The target is a bacterial ketopantoate reductase family protein.

Target sequence: MVNVGINQTSAILRAPYNVFQSVPSSYEWAEATMREVVALSQKIGANLTEEDVASFRPILHNMSPNGKTSMLQDVEAGRKTEVEYLAGTVIELGKKYGVSTPINEQLYKIIRIMEDMKTH

Starting nanobody binder, numbered sequentially like the target: QVQLVESGGGLVQPGRSLRLSCAASGYDFKDELMAWYRQAPGKQRELVASILIDIIIKYADSVKGRFTISRDNGKNTVYLQMNSLKPEDTAVYYCNVKEEDYWGQGTQVTVSS

Backbone model:
């Protein structure tokens, strides 16, 4: 769940961890992204909750400020990212279980555009 | 016939590690929500961890950061890696398919000095 929120948001923002630590709207976006996974989990019976989303905040605050997510590193290196495994999977399961995933849909499109720009 | 077979339990000292396995047969669990539960003597059965896919994993608060659930769909097997074991982790551990309500026989984990 946290990788869906933090990694994908960091990739489109080109943001190391300090952005999430110091810019509230960046983390609020990542949390909104994670809440789509929470809604999906409730339909599946995995029963993730808002408490699970909140549990990542202290972990994030302890990360090295200049550290970068693996997806941001892939973007910076011009590599294919794991977007199909993250947003792609959330979107597919959302369709299967009737759960709206608009934030993950936008993240998927943006990241795929970023990947495709590198190959053209 | 659906069978779930837990293994890897045992007697260990506090701070040590165990890896539990749940081998499933008679059903394809690729798309099923799989879980580990535990039950200590005189207590209710409680969820330890559940996994559908790597991005949809839940842990009980008491095991977060110490236990890791994973699955190998090629082997139709679910794992529970248990690190930094405590006496409070002593229980019978059960594998479960939540939607089908299938349960294994359980494997005993005892953490004692």
């Amino acid at each position: 769940m946290v990788n869906v929120g933090i990694n994908q948001t960091s990739a489109i923002l080109r943001a190391p961890y300090n952005v999430f630590q110091s810019v509230p709207s960046s983390y609020e976006w990542a949390e909104a992204t994670m809440r789509e996974v929470v809604a999906l989990s409730q339909k599946i019976g995995a029963n993730l909750t808002e408490e699970d989303v909140a549990s990542f905040r202290p972990i994030l605050h302890n990360m090295s400020p200049n550290g970068k997510t693996s997806m941001l590193q892939d973007v910076e290196a011009g590599r294919k990212t794991e977007v199909e495994y993250l947003a792609g999977t959330v979107i597919e399961l959302g369709k299967k279980y009737g759960v709206s995933t608009p934030i993950n849909e936008q993240l998927y499109k943006i990241i795929r555009i970023m990947e495709d720009m590198k190959t053209h | 016939q659906v069978q779930l077979v837990e293994s890897g339990g045992g007697l260990v000292q506090p701070g040590r590690s165990l890896r539990l396995s749940c081998a499933a047969s008679g059903y394809d669990f690729k798309d099923e929500l799989m879980a580990w539960y535990r039950q200590a003597p005189g207590k209710q059965r409680e969820l330890v961890a559940s996994i559908l896919i790597d991005i949809i994993i839940k842990y009980a608060d008491s095991v977060k950061g110490r236990f890791t659930i994973s699955r190998d769909n090629g082997k139709n097997t679910v794992y529970l890696q248990m690190n930094s074991l405590k006496p409070e982790d002593t229980a019978v551990y059960y594998c479960n398919v939540k939607e089908e309500d299938y349960w294994g026989q359980g494997t005993q984990v005892t953490v004692s000095s």

Every structure and binding outcome here comes from computation rather than experiment.

## Candidate 1

What happens on changing the binder's isoleucine 56 to valine, in CDR2?

Result: Predicted affinity decreases, so the starting design remains the baseline. Ile56 rests against target Leu40, and the shorter valine may not reach as well, though the new complex is too uncertain to tell.

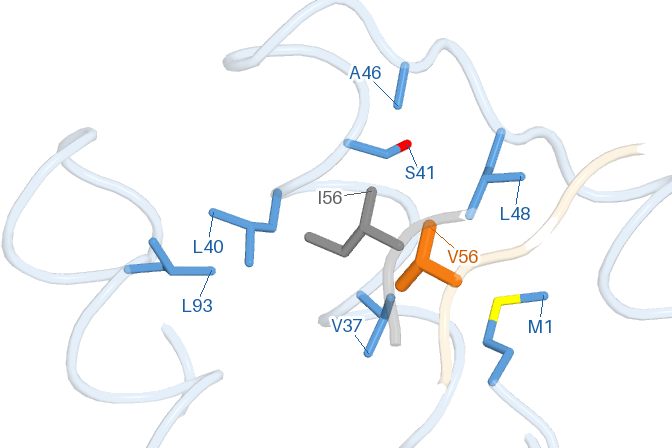
Isoleucine 56 to valine near target Leu40, Ser41 and Leu48, with the old side chain gray, the new one orange and the target blue. Dashes in these pictures mark polar contacts in a single prediction; the text goes by what most predictions agree on, which may be fewer bonds.

## Candidate 2

How does the binder fare with isoleucine 53 to valine, also in CDR2?

Result: Computed binding goes up, and this becomes the baseline. Ile53 touches target Leu93, whereas Val53 touches Thr89, and binder Leu33 loses contact with target Gly45. The smaller side chain may let the loop settle differently.

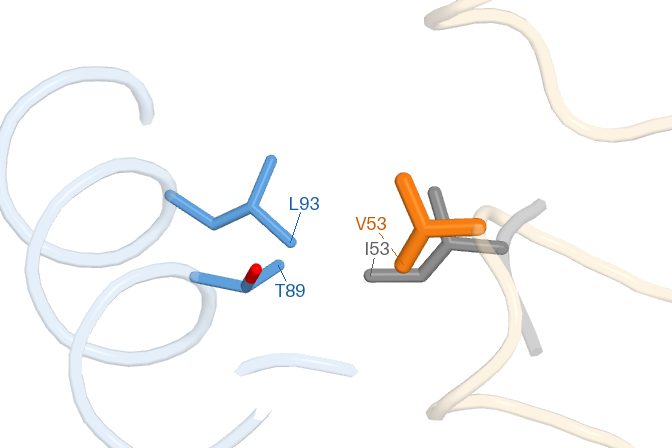
Isoleucine 53 to valine, with target Thr89 and Leu93.

## Candidate 3

What does leucine 33 to valine do in the binder's CDR1?

Result: The predicted effect is negative. Leu33 lies against target Ala46, and no reliable pose emerges with valine. Perhaps a shorter side chain, branched next to the backbone, fits this target loop poorly.

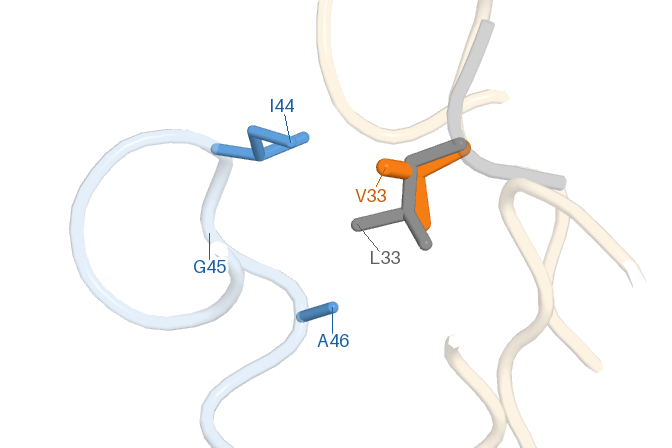
Leucine 33 to valine, with target Ile44, Gly45 and Ala46.

## Candidate 4

What follows from lysine 58 to glutamine in the binder's CDR2?

Result: Predicted affinity decreases sharply. Lys58 touches target Leu48 and forms a salt bridge with target Asp52. The new pose is uncertain, but neutral glutamine cannot supply that charge pair, a likely cause.

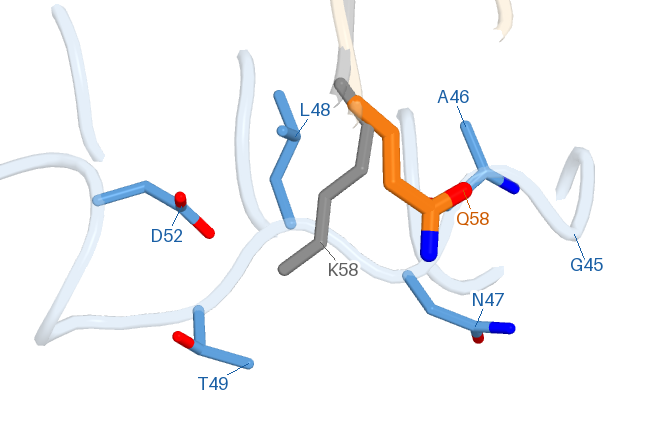
Lysine 58 to glutamine, with target Asn47, Leu48 and Asp52.

## Candidate 5

How does isoleucine 55 to aspartate, in the binder's CDR2, affect the complex?

Result: The substitution is predicted to destabilize it. Ile55 makes a backbone-to-backbone hydrogen bond with target Met1 and nestles among Val4, Val37, Leu86, Thr89 and Val90. Aspartate yields no trustworthy pose, plausibly because burying a charge in such nonpolar surroundings is costly.

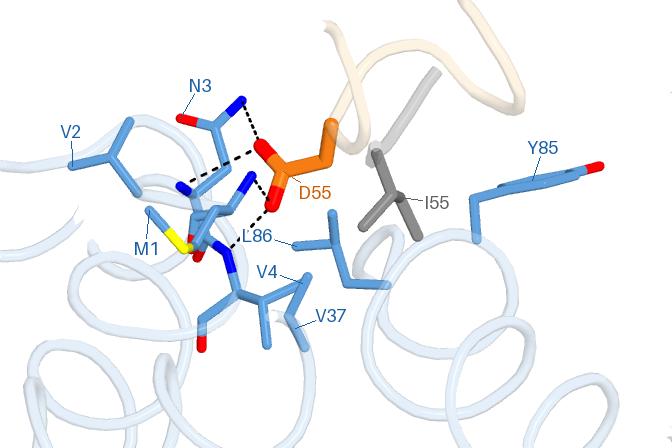
Isoleucine 55 to aspartate, with target Met1, Val4, Val37 and Leu86.

## Candidate 6

What about aspartate 31 to glutamate in the binder's CDR1?

Result: Computed binding is essentially unchanged, and the baseline stays. Asp31 only grazes target Lys96, and Glu31 finds no lasting partner. The charge is the same, and the extra length apparently adds little at the interface's edge.

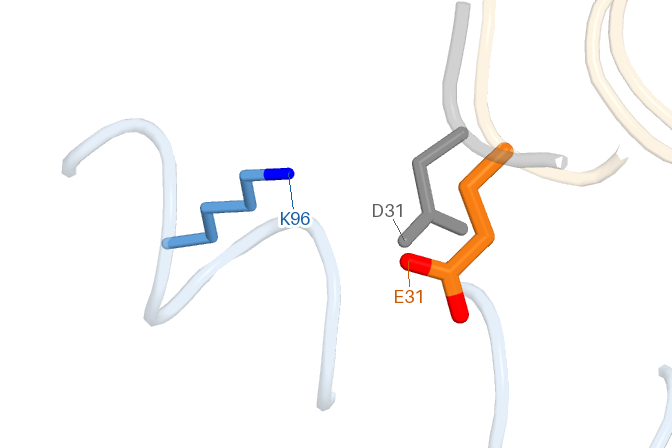
Aspartate 31 to glutamate, with target Lys96.

## Candidate 7

Where does isoleucine 56 to arginine, in CDR2, take the binder?

Result: It is much less likely to bind, by the model. In this baseline Ile56 contacts target Leu40, Ser41 and Leu48. Arginine cannot be placed reliably, and its charged tip probably suits this largely hydrophobic patch badly.

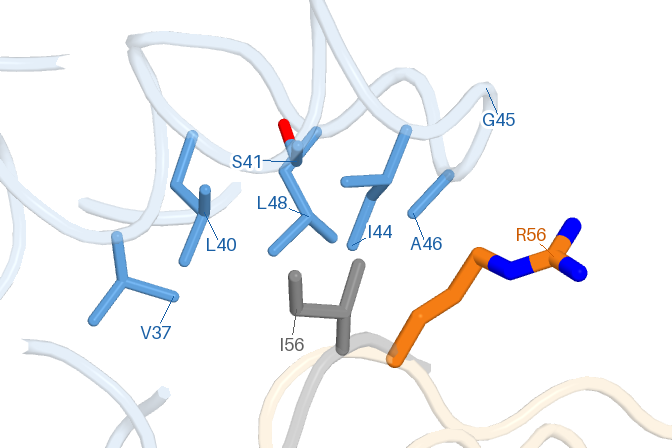
Isoleucine 56 to arginine, with target Leu40, Ser41 and Leu48.

## Candidate 8

And isoleucine 56 to methionine, at the same binder position?

Result: Predicted affinity increases, and Met56 joins Val53 in the baseline. Methionine keeps the contacts with target Leu40 and Ser41, gives up Leu48, and reaches Ile44 and Ala46. Taken with valine and arginine, this suggests that the site favors length and flexibility without charge.

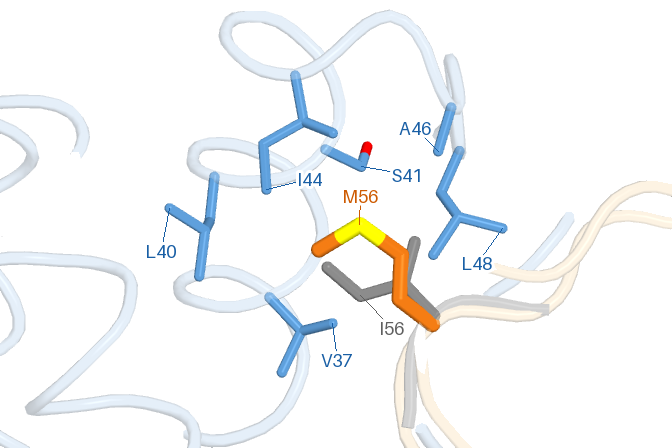
Isoleucine 56 to methionine, with target Leu40, Ser41, Ile44, Ala46 and Leu48.

## Candidate 9

What is the effect of aspartate 54 to leucine in the binder's CDR2?

Result: Computed binding goes down. Both side chains merely brush target Met1, so the contacts do not explain the loss.

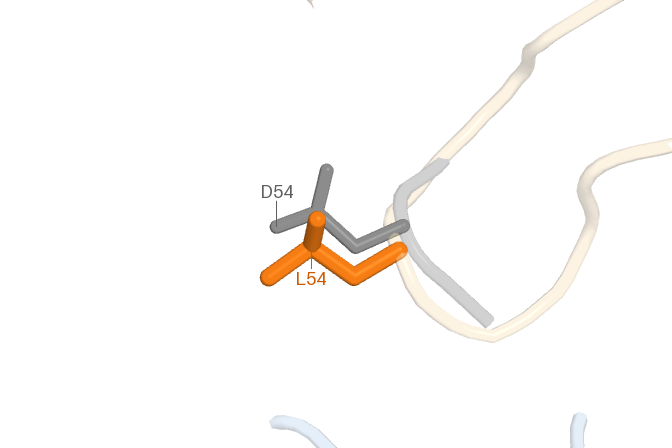
Aspartate 54 to leucine, with no target residue near enough to draw.

## Candidate 10

How does the binder respond to leucine 52 to arginine in CDR2?

Result: The predicted effect is strongly negative. Leu52 spans target Ile44 and Leu93, while arginine retains only Ile44. Binder Met56 gains contacts with target Val37 and Leu48, and binder Lys58 hydrogen-bonds to the target's Asn47 backbone. These apparently cannot offset losing Leu93 and bringing a charge to a nonpolar surface.

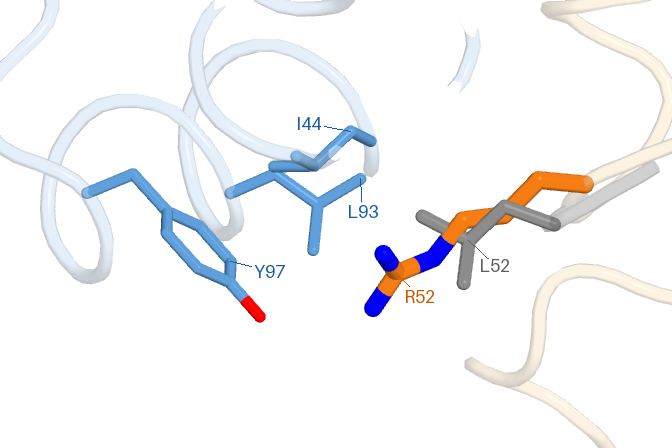
Leucine 52 to arginine, with target Ile44, Leu93 and Tyr97.

## Candidate 11

What comes of aspartate 54 to isoleucine in the binder's CDR2?

Result: Binding is less likely, by the model. Position 54 still only skims target Met1, and binder Lys58 gains contact with target Asn47, including a hydrogen bond to its backbone. Neither explains the decline. Since leucine also loses ground, aspartate may help shape the loop or suit an exposed position.

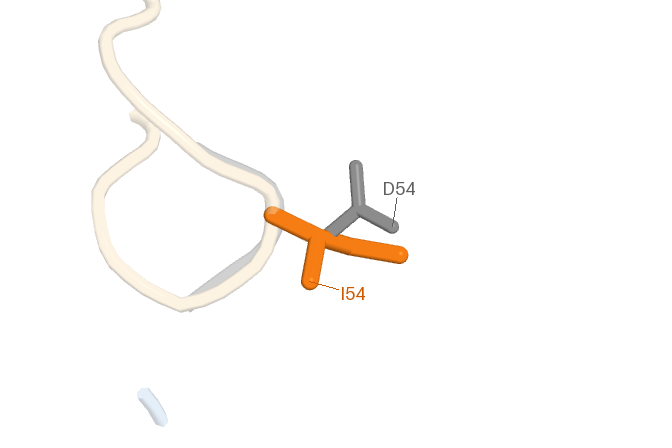
Aspartate 54 to isoleucine, with no target residue near enough to draw.

## Candidate 12

What does serine 50 to asparagine, in the binder's CDR2, do to the complex?

Result: It is predicted to stabilize the complex, and Asn50 enters the baseline. Ser50 hardly reaches target Ala46, whereas the longer asparagine rests against it and hydrogen-bonds to its backbone. This seems to outweigh a new approach between like charges, binder Asp61 and target Glu51.

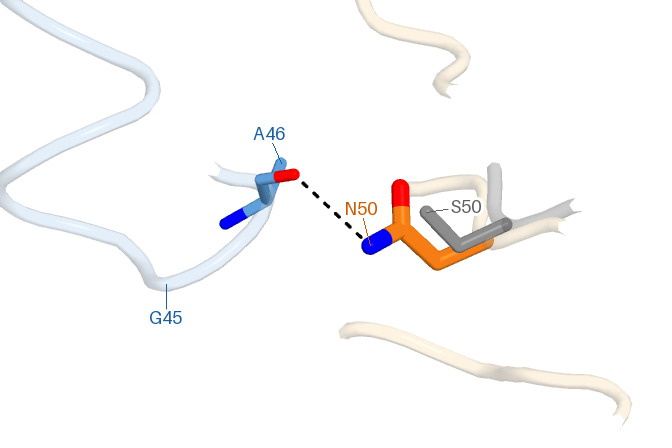
Serine 50 to asparagine, with target Gly45 and Ala46.

## Candidate 13

Does leucine 52 to isoleucine, in the binder's CDR2, make a difference?

Result: Predicted affinity decreases. Like arginine, isoleucine keeps target Ile44 but loses Leu93, although binder Val53 regains a contact with target Thr89 that had lapsed. Hydrophobicity alone seems insufficient: leucine's branching probably lets it span both partners.

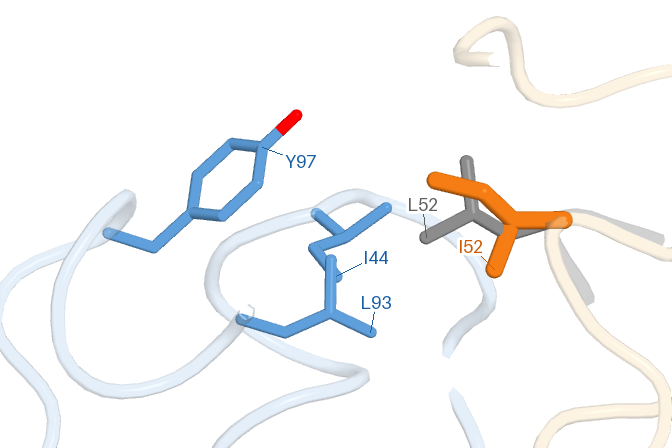
Leucine 52 to isoleucine, with target Ile44, Leu93 and Tyr97.

## Candidate 14

What happens with glutamate 99 to lysine in the binder's CDR3?

Result: The predicted effect is neutral, so Glu99 stays. Neither residue makes a consistent target contact, which probably explains why reversing the charge matters little. Binder Asp61 no longer sits close to target Glu51, without evident benefit.

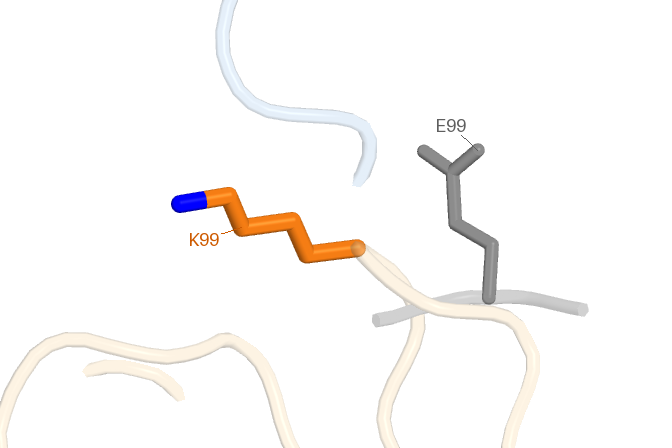
Glutamate 99 to lysine, with the old binder overlaid on the new pose and no target residue near enough to draw.

## Candidate 15

How does asparagine 50 to aspartate, in the binder's CDR2, compare?

Result: Computed binding goes down steeply. The hydrogen bond to the backbone of target Ala46 disappears, leaving only a glancing contact. Aspartate is similar in size but lacks asparagine's hydrogen-bond donor, and its charge may be unwelcome beside backbone carbonyls.

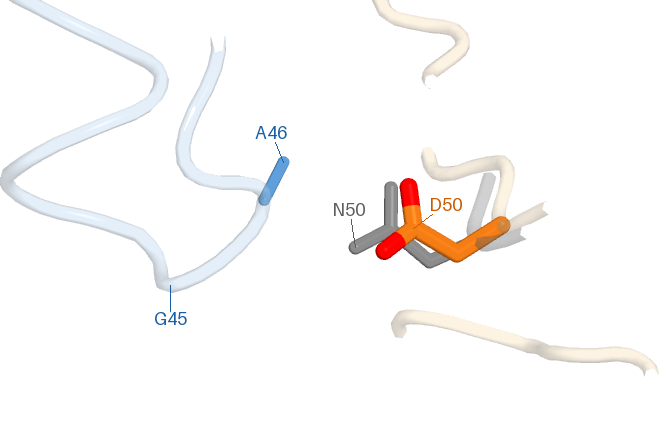
Asparagine 50 to aspartate, with target Gly45 and Ala46.

## Candidate 16

What follows from leucine 33 to proline in the binder's CDR1?

Result: The substitution is predicted to destabilize the complex severely. Leu33 now covers target Gly45 and Ala46, and proline gives no dependable pose. Like valine it lacks leucine's reach, and its ring may also distort the binder's backbone.

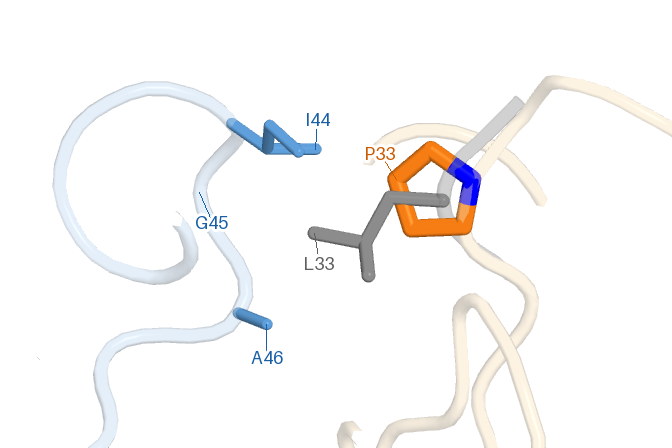
Leucine 33 to proline, with target Ile44, Gly45 and Ala46.

## Candidate 17

How does the binder's isoleucine 55 to aspartate fare on the present baseline?

Result: Again, predicted affinity decreases. Asp55 keeps the backbone pairing with target Met1, touches Met1, Asn3 and Val4, and adds hydrogen bonds to their backbones and to Asn3's side chain. Binder Val53 also meets target Thr89. However, position 55 loses target Leu86, Thr89 and Val90, suggesting that polar bonds cannot replace this hydrophobic burial.

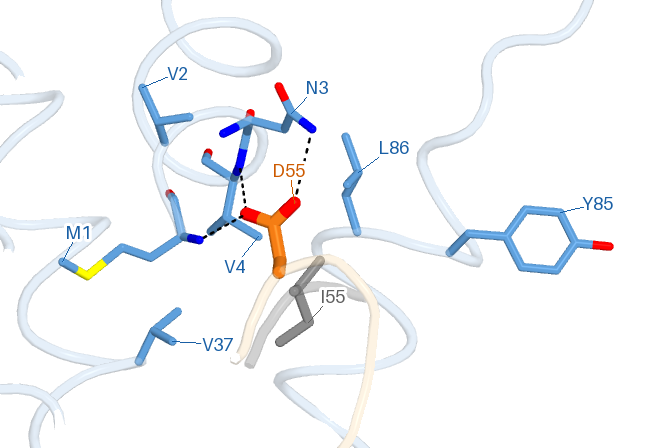
Isoleucine 55 to aspartate, with target Met1, Asn3, Val4 and Leu86.

## Candidate 18

What does the binder's lysine 58 to glutamine do on this baseline?

Result: The candidate is far less likely to bind, by the model. Gln58 keeps target Leu48 and hydrogen-bonds to the Asn47 backbone, but the salt bridge to target Asp52 is gone. Binder Asn50 also loses its hold on target Ala46, so lysine may help position the neighboring contacts.

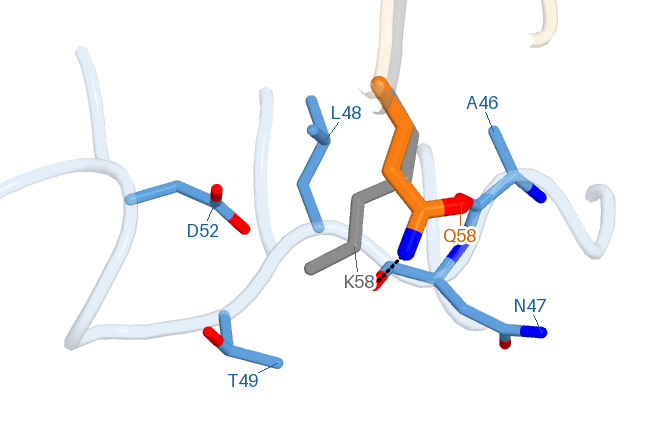
Lysine 58 to glutamine, with target Ala46, Asn47, Leu48 and Asp52.

## What the target favors

The best design is candidate 12, which carries serine 50 to asparagine, isoleucine 53 to valine and isoleucine 56 to methionine. Its interface is confidently modelled, and its predicted binding is far stronger than the starting design's.

Final sequence: QVQLVESGGGLVQPGRSLRLSCAASGYDFKDELMAWYRQAPGKQRELVANILVDIMIKYADSVKGRFTISRDNGKNTVYLQMNSLKPEDTAVYYCNVKEEDYWGQGTQVTVSS

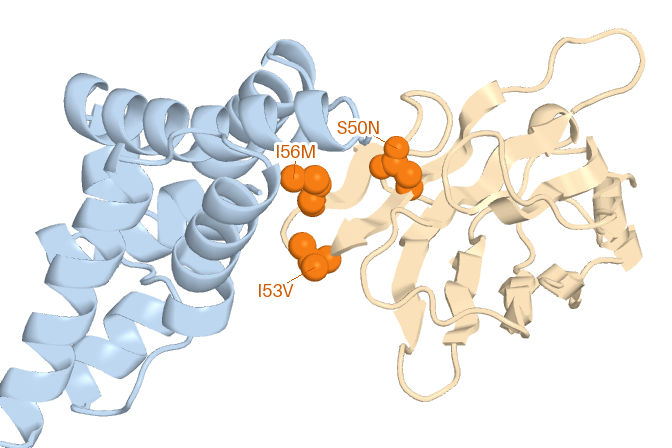
The whole final complex, with the target pale blue, the binder pale orange and the substituted side chains as orange spheres.

The predictions favor a hydrophobic core supplied by CDR2. Binder Leu52 spans target Ile44 and Leu93, Ile55 sits among target Val4, Leu86, Thr89 and Val90, and the flexible Met56 covers target Leu40, Ser41, Ile44 and Ala46. Valine is preferred to isoleucine at binder position 53, though it has no steady contact in the final complex.

Beside this core, the predictions favor leucine's reach at binder position 33, over target Gly45 and Ala46, and a neutral hydrogen-bond donor at position 50 for the Ala46 backbone. Position 58 favors a positive charge for target Asp52, which also pairs with the binder's framework Lys64.

The model argues against charges at binder positions 50, 52, 55 and 56, shorter side chains at 33 and 56, isoleucine at 52, branched hydrophobic residues at 54, and losing the charge at 58. The substitutions tried at 31 and 99 make little predicted difference.